Designing a minibinder for a Theileria thioredoxin domain

The target is a thioredoxin domain-containing protein from Theileria, and the sequence shown may be just one domain of it.

Target sequence: MMGNKNGPSLAKRVEDNVLGVLRERERELDDQIYDYSLVESKLAKNRDDETLESIREARLRELKNLYYKKQEYVSKGFGSLNEVYSDKEFFDACRNVDSVVVHFYRPTTTRCAYLDSHLIKVADSHFDTKFIKVNVEKTPYICEKFNIWCIPTLMIIKEGKTNHSIVGFNELGGDGFSTETLVAVLDKHGVKQPSTK

The binder is an 88-residue minibinder, starting from: MSEEEQEEEEDQQYLKYEEVRQVHQEAAAANGGILSLDDILKQYEKDLEEAKKKGLGGKIPVSDNPPQDPELYMRLKRKYLERQARRQ

In silico complex, binder last:
Amino acid sequence: MMGNKNGPSLAKRVEDNVLGVLRERERELDDQIYDYSLVESKLAKNRDDETLESIREARLRELKNLYYKKQEYVSKGFGSLNEVYSDKEFFDACRNVDSVVVHFYRPTTTRCAYLDSHLIKVADSHFDTKFIKVNVEKTPYICEKFNIWCIPTLMIIKEGKTNHSIVGFNELGGDGFSTETLVAVLDKHGVKQPSTK
Amino acid sequence: MSEEEQEEEEDQQYLKYEEVRQVHQEAAAANGGILSLDDILKQYEKDLEEAKKKGLGGKIPVSDNPPQDPELYMRLKRKYLERQARRQ
């Protein structure tokens, strides 16, 4: 039957169909590439966020552990500078304590008050060492037996034995010593700040 | 008070301070410079019991020489040594 004068040829119809299929596949690939790119970007972002979150969680666990460790010592009366009022109370305060720092003081001596202002800070940070102060007028037996001949004196007791005594402020660098200097001298003699590790 | 009287008072104060130091040095040397809290506690309990037996009301007799300012000691020592050098 003749009559295909105004329609496309068979060859032309096949070509158009093939081009249509290829264009449809091209659009499908473009959509897949875009979707894959979007997913890859979200995974990379989430990966970085999870890493930062993991670091933050580890840090929070360390701080929590330090906090609970400190609270255990605080419940035993550590973490502050506490006064002892007699020779008998001194022995009671030091009983079964592995690390003690004792400030031998007199209320009328200005240097002792200056040292106390630093010791309060140090006791808070060095919460596994017991910090006590003793008025030498009220503890004559202890002063005699521990050879305390002048004030201020910081006596360090480790495992029930005297370790070192800081007499006056010369070892601390003089009258204007800093809390950091006191911490460094105590560290030199085995009184160390607790760590999370 | 004359200068000489003030110097004699300072010299006597230094000598008392040095005497207390020497007593404490001898006690420390007996233990090699390390003192045991447990040993001193045991001695305290013995001394307390002895004071009770002697009727002292549980008060242990101790030296009436309380600890001194180390800066004052060093000043007195320096002045004392200088004055002894002049008196040769």

The site on the target combines a helical face bearing Phe91, Tyr141 and Phe146, a loop running from Asn147 to Ile151, a strand at Lys161 and Thr162, and a loop around Thr109. Every structure and outcome here comes from computation, not measurement. Each mutant is built on the best design so far, called the working design, and compared with it.

1. Q: The binder's Gln25, in helix 1, has no steady contact with the target. What does Q25R do to predicted affinity? A: It leaves it about unchanged. Arginine finds no lasting partner either, which probably explains why the edit matters so little.

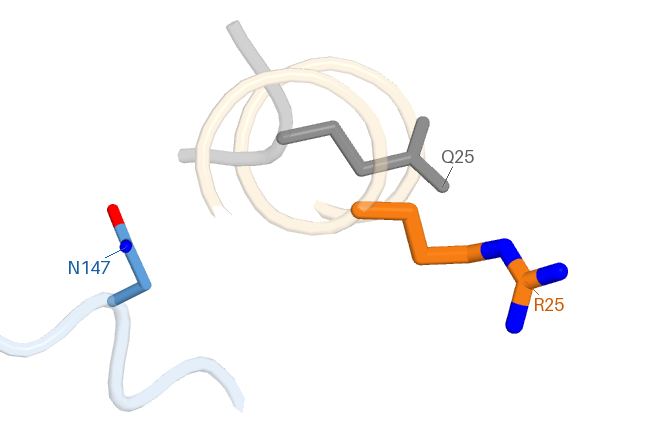
Q25R near the target's Asn147, with the old side chain gray, the new one orange and target residues blue, as in all the close-ups. Dashes in these pictures mark polar contacts in a single prediction; some don't hold up in repeat predictions, and the text doesn't count them.

2. Q: The binder's Gln43, in helix 2, only grazes the target's Tyr141. Does Q43E undermine what the working design does well? A: Yes, predicted binding falls sharply. Glu43 gains a salt bridge with the target's Lys145 and a backbone hydrogen bond to Tyr141. Elsewhere, the binder's Pro67 loses the target's Cys150, and its Glu71 loses packing and a salt bridge with Arg111. The edit may shift how the binder sits, though the local contacts do not explain the fall.

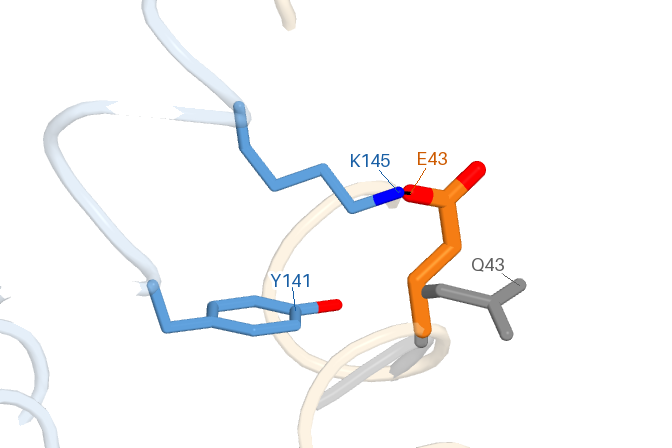
Q43E with the target's Tyr141 and Lys145.

3. Q: The binder's Leu37, in helix 2, packs against the target's Phe91, Phe146 and Gly160, with a backbone hydrogen bond to Gly160. What's the binding verdict on L37F? A: Indifferent, with no real predicted change. The ring keeps Phe91 and Gly160 but trades Phe146 for Phe90, Cys94 and Arg95, and the binder's Glu45 gains a salt bridge with Arg95. This largely hydrophobic patch seems to accept more than one shape.

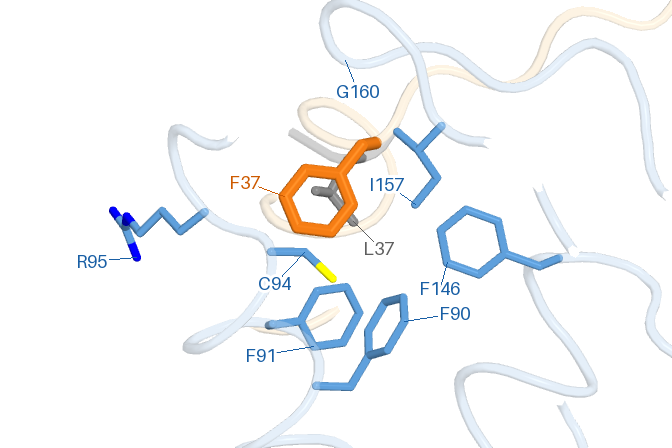
L37F among the target's Phe90, Phe91, Cys94, Arg95, Phe146 and Gly160.

4. Q: The binder's Tyr44, in helix 2, rests against the target's Lys88, Phe91 and Tyr141, and its backbone hydrogen-bonds to Tyr141. Should I prioritize Y44M when choosing binders to make? A: No, predicted binding drops steeply. The mutant has no reliably modelled placement on the target. A flexible methionine probably cannot replace a broad, flat ring among these aromatic neighbours.

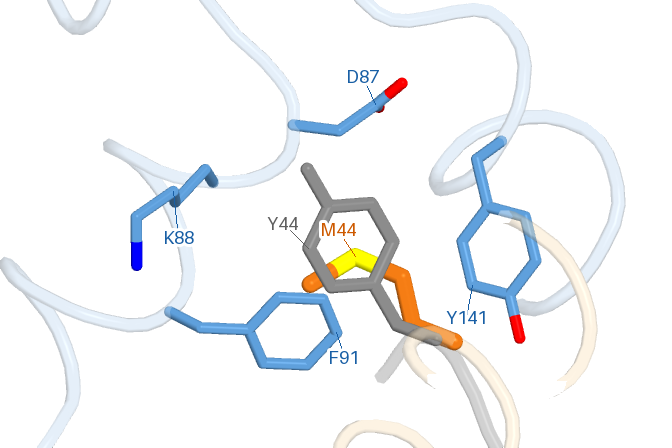
Y44M with the target's Asp87, Lys88, Phe91 and Tyr141.

5. Q: The binder's Leu35, in a loop, touches the target's Phe146 and hydrogen-bonds through its backbone to Thr162. How does L35H rate? A: Most likely neutral for predicted binding. Histidine keeps Phe146 and the backbone pairing with Thr162, and adds a hydrogen bond to the backbone of the target's Lys145. The main chain may matter more here than the side chain.

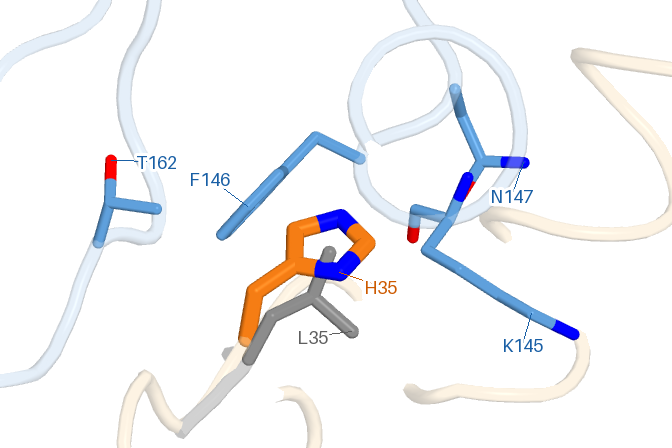
L35H with the target's Lys145, Phe146, Asn147 and Thr162.

6. Q: The binder's Leu41, in helix 2, leans on the target's Phe91. What does L41F do to predicted affinity? A: It stays about the same. Phenylalanine keeps Phe91 and also reaches the target's Arg95, but leucine apparently supplies enough hydrophobic cover already.

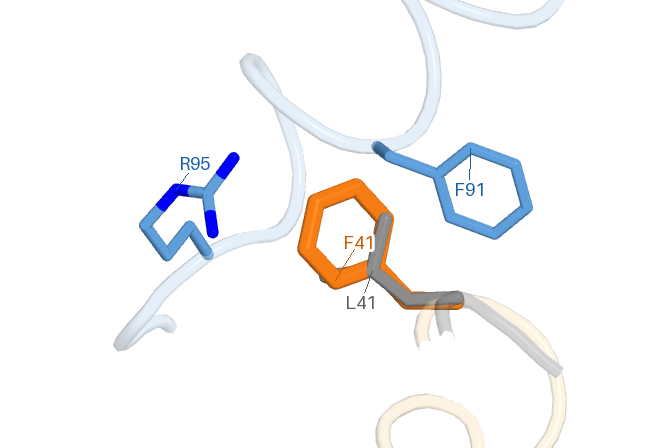
L41F with the target's Phe91 and Arg95.

7. Q: The binder's Ser63, in a loop, makes a backbone hydrogen bond to the target's Glu144. Does S63G undermine the working design? A: No, it keeps pace in the prediction. Glycine makes the same bond, so the serine side chain appears dispensable. The starting sequence is still the working design.

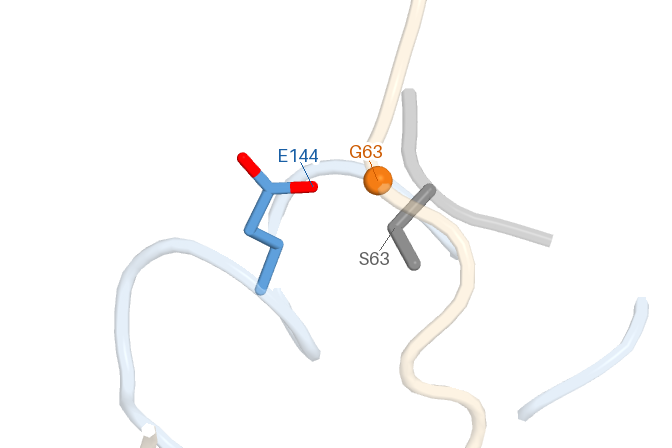
S63G beside the target's Glu144.

8. Q: The binder's Gln68, in the loop before helix 3, pairs its backbone with those of the target's Trp149 and Ile151. What's the verdict on Q68P? A: Favorable, with stronger predicted binding. Proline, which has no backbone NH, keeps only the bond to Ile151. The binder's Val20, Pro66 and Pro67 gain packing with the target's Trp149, Glu137 and Ile151, respectively, while Pro67 leaves Cys143. The binder's Glu71 moves off the target's Arg111 and away from the like-charged Asp175. Proline plausibly stiffens the loop in a shape that suits the site. Q68P joins the working design.

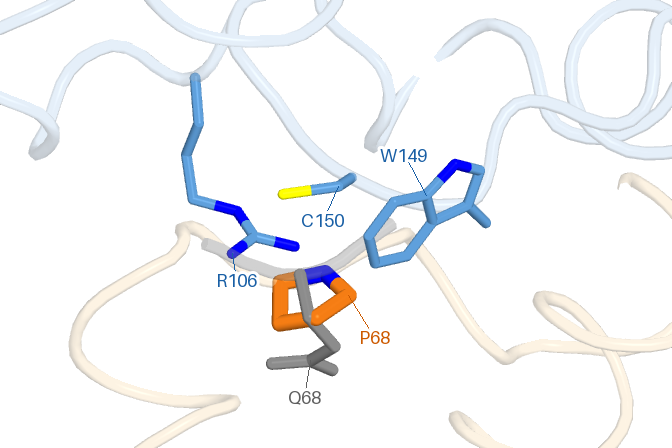
Q68P with the target's Arg106, Trp149 and Cys150.

9. Q: The binder's Asp69, in the same loop, now hydrogen-bonds to the target's Thr109 and packs against Thr109 and Ile151. Should I prioritize D69Q? A: No, predicted binding is far weaker. No dependable bound arrangement emerges. Glutamine is longer and uncharged, so the loop may depend on aspartate's compact carboxylate.

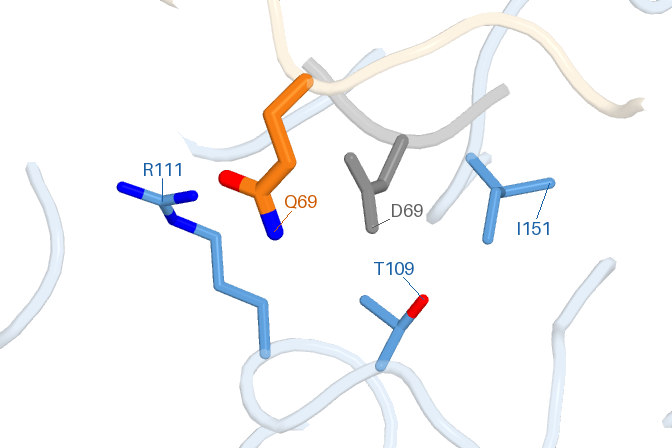
D69Q laid onto the earlier design's pose, with the target's Thr109, Arg111 and Ile151.

10. Q: The binder's His24, in helix 1, packs against the target's Trp149 and hydrogen-bonds to the backbone of Asn147. How does H24R rate? A: Most likely beneficial, as predicted binding rises. Arginine lies against Asn147 and Trp149 and bonds to the backbone of the target's Ile148. The binder's Gln25 replaces Val20 against Trp149, and its Pro70 settles on the target's Thr109 and Ile151, although Pro68 loses its bond to Ile151 and Leu37 its contact with Phe90. A long side chain ending in a flat, charged group may suit both the tryptophan ring and the neighbouring backbone. H24R is carried forward alongside Q68P.

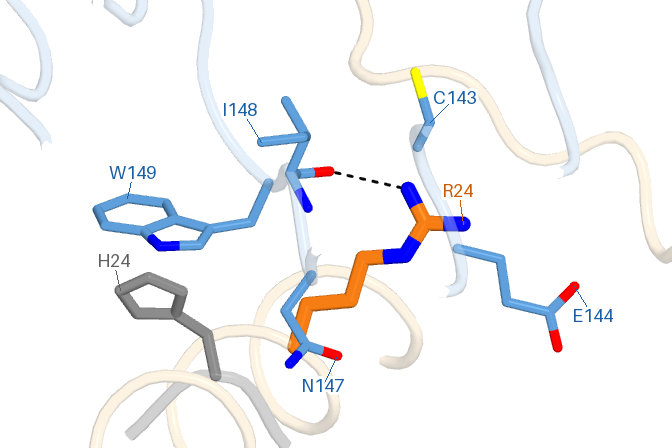
H24R with the target's Glu144, Asn147, Ile148 and Trp149.

11. Q: The binder's Leu37 now touches the target's Phe91 and Gly160, still pairing backbones with Gly160. What does L37I do to predicted affinity? A: It leaves it much as it is. Isoleucine keeps Gly160 and exchanges Phe91 for the target's Phe146 and Ile157. As with phenylalanine, one set of hydrophobic contacts seems to substitute for another.

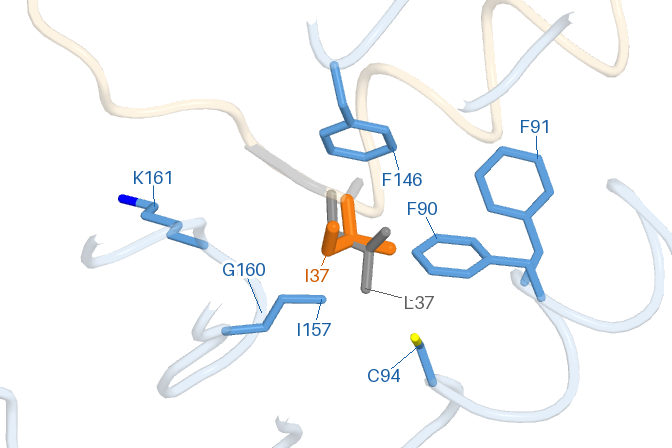
L37I among the target's Phe91, Phe146, Ile157 and Gly160.

12. Q: The binder's Gln43 still just brushes the target's Tyr141. Does Q43K undermine the working design? A: Yes, predicted binding is much weaker. Lys43 gains a backbone hydrogen bond to Tyr141 but brings its positive charge near the target's Lys145. Repulsion cannot be the whole story, since glutamate also fares badly. The position may prefer a neutral residue, for reasons the contacts leave unclear.

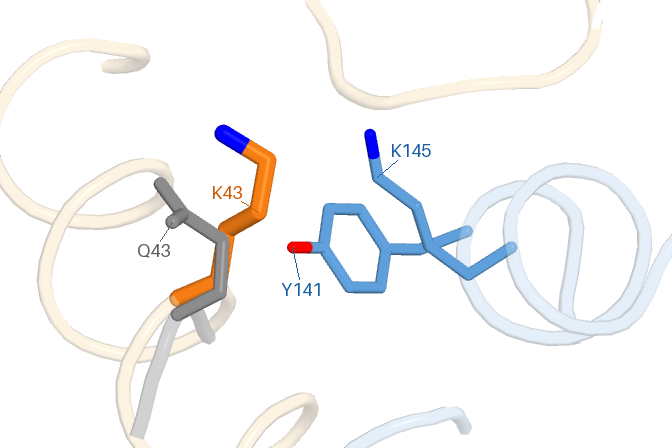
Q43K with the target's Tyr141 and Lys145.

13. Q: The binder's Tyr44 still sits against the target's Lys88, Phe91 and Tyr141. What's the verdict on Y44H? A: Unfavorable, with far weaker predicted binding. As with methionine, the modelled complex is too uncertain to read contacts from. Histidine's ring is smaller and more polar, which suggests that this spot needs tyrosine's larger aromatic surface.

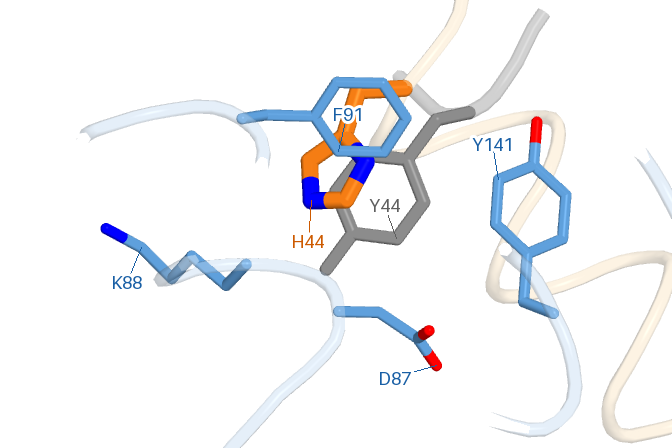
Y44H with the target's Asp87, Lys88, Phe91 and Tyr141.

14. Q: The binder's Pro66, in the loop before helix 3, contacts the target's Val136 and Glu137. Should I prioritize P66V? A: There is no particular reason to, as predicted binding hardly moves. Valine keeps Val136 and swaps Glu137 for Pro140, while the binder's Pro67 regains the target's Cys143. A small nonpolar side chain seems sufficient.

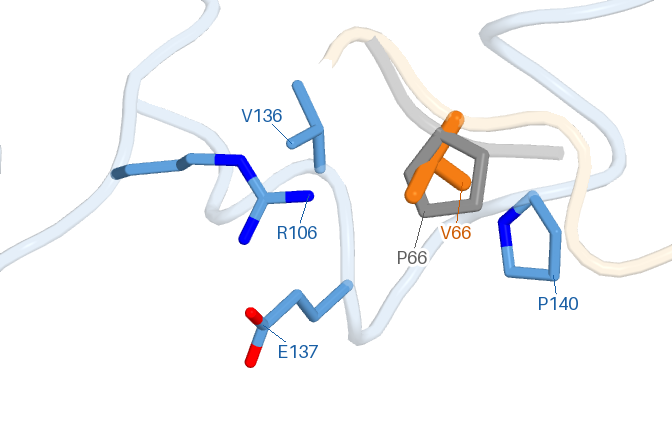
P66V with the target's Arg106, Val136, Glu137 and Pro140.

15. Q: The binder's Arg24 packs against the target's Asn147 and Trp149 and bonds to the Ile148 backbone. How does R24K rate? A: Most likely harmful, as predicted binding falls. Lysine keeps these contacts and also packs against Ile148, while the binder's Pro66 loses the target's Glu137. The contacts do little to explain the drop. Since arginine outdoes both histidine and lysine, its broad guanidinium group probably offers something beyond charge.

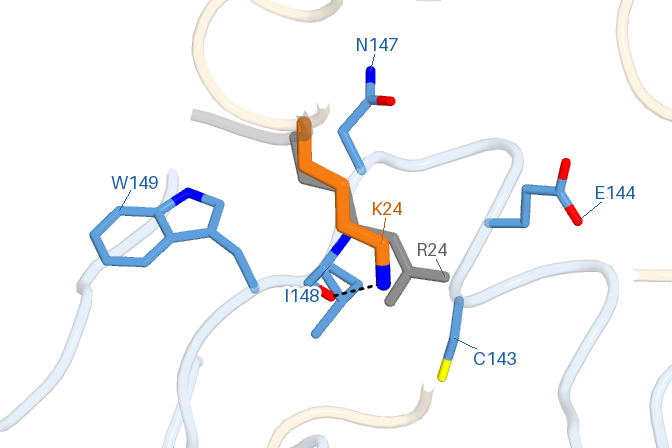
R24K with the target's Glu144, Asn147, Ile148 and Trp149.

16. Q: The binder's Asp69 hydrogen-bonds to the target's Thr109. What does D69N do to predicted affinity? A: It lowers it greatly. Asparagine bonds to the target's Thr108 instead, and the binder's Gln43 gains a backbone bond to Tyr141. Asparagine is nearly aspartate's size, so the lost negative charge, shared with D69Q, is the likelier cause.

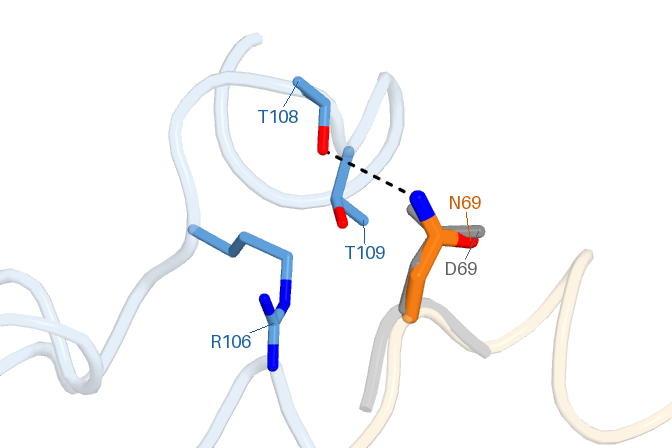
D69N with the target's Arg106, Thr108 and Thr109.

The best design overall is H24R/Q68P, with a confidently modelled interface and far better predicted binding than the start.

Final sequence: MSEEEQEEEEDQQYLKYEEVRQVRQEAAAANGGILSLDDILKQYEKDLEEAKKKGLGGKIPVSDNPPPDPELYMRLKRKYLERQARRQ

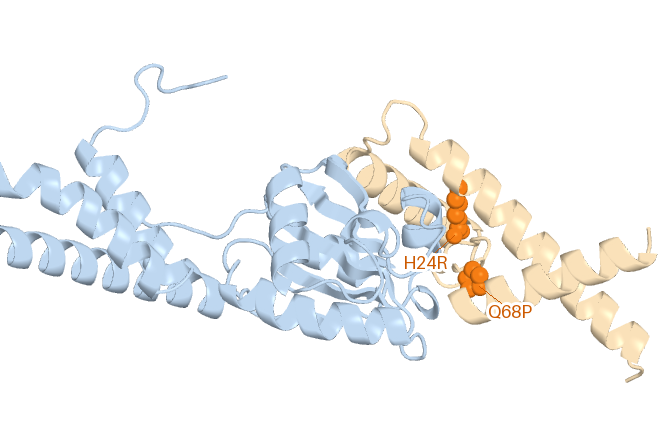
The final complex, with the target pale blue, the binder pale orange and the side chains that differ from the start as orange spheres.

For this target, the predictions favor a binder with tyrosine at 44 against the target's Phe91 and Tyr141, arginine at 24 against Trp149 and the Ile148 backbone, proline at 68 in the neighbouring binder loop, and aspartate at 69 bonding to Thr109. Binder positions 35 and 37 supply backbone pairing with the target's Thr162 and Gly160. Positions 37, 41 and 66 accept the hydrophobic alternatives tried, and 25, 35 and 63 each tolerate a substitution without gain.

The predictions argue against either charge in place of the binder's Gln43, methionine or histidine at 44, lysine at 24, and neutral amides at 69. They also caution against judging an edit by a new local contact, since even an added salt bridge can accompany much weaker predicted binding.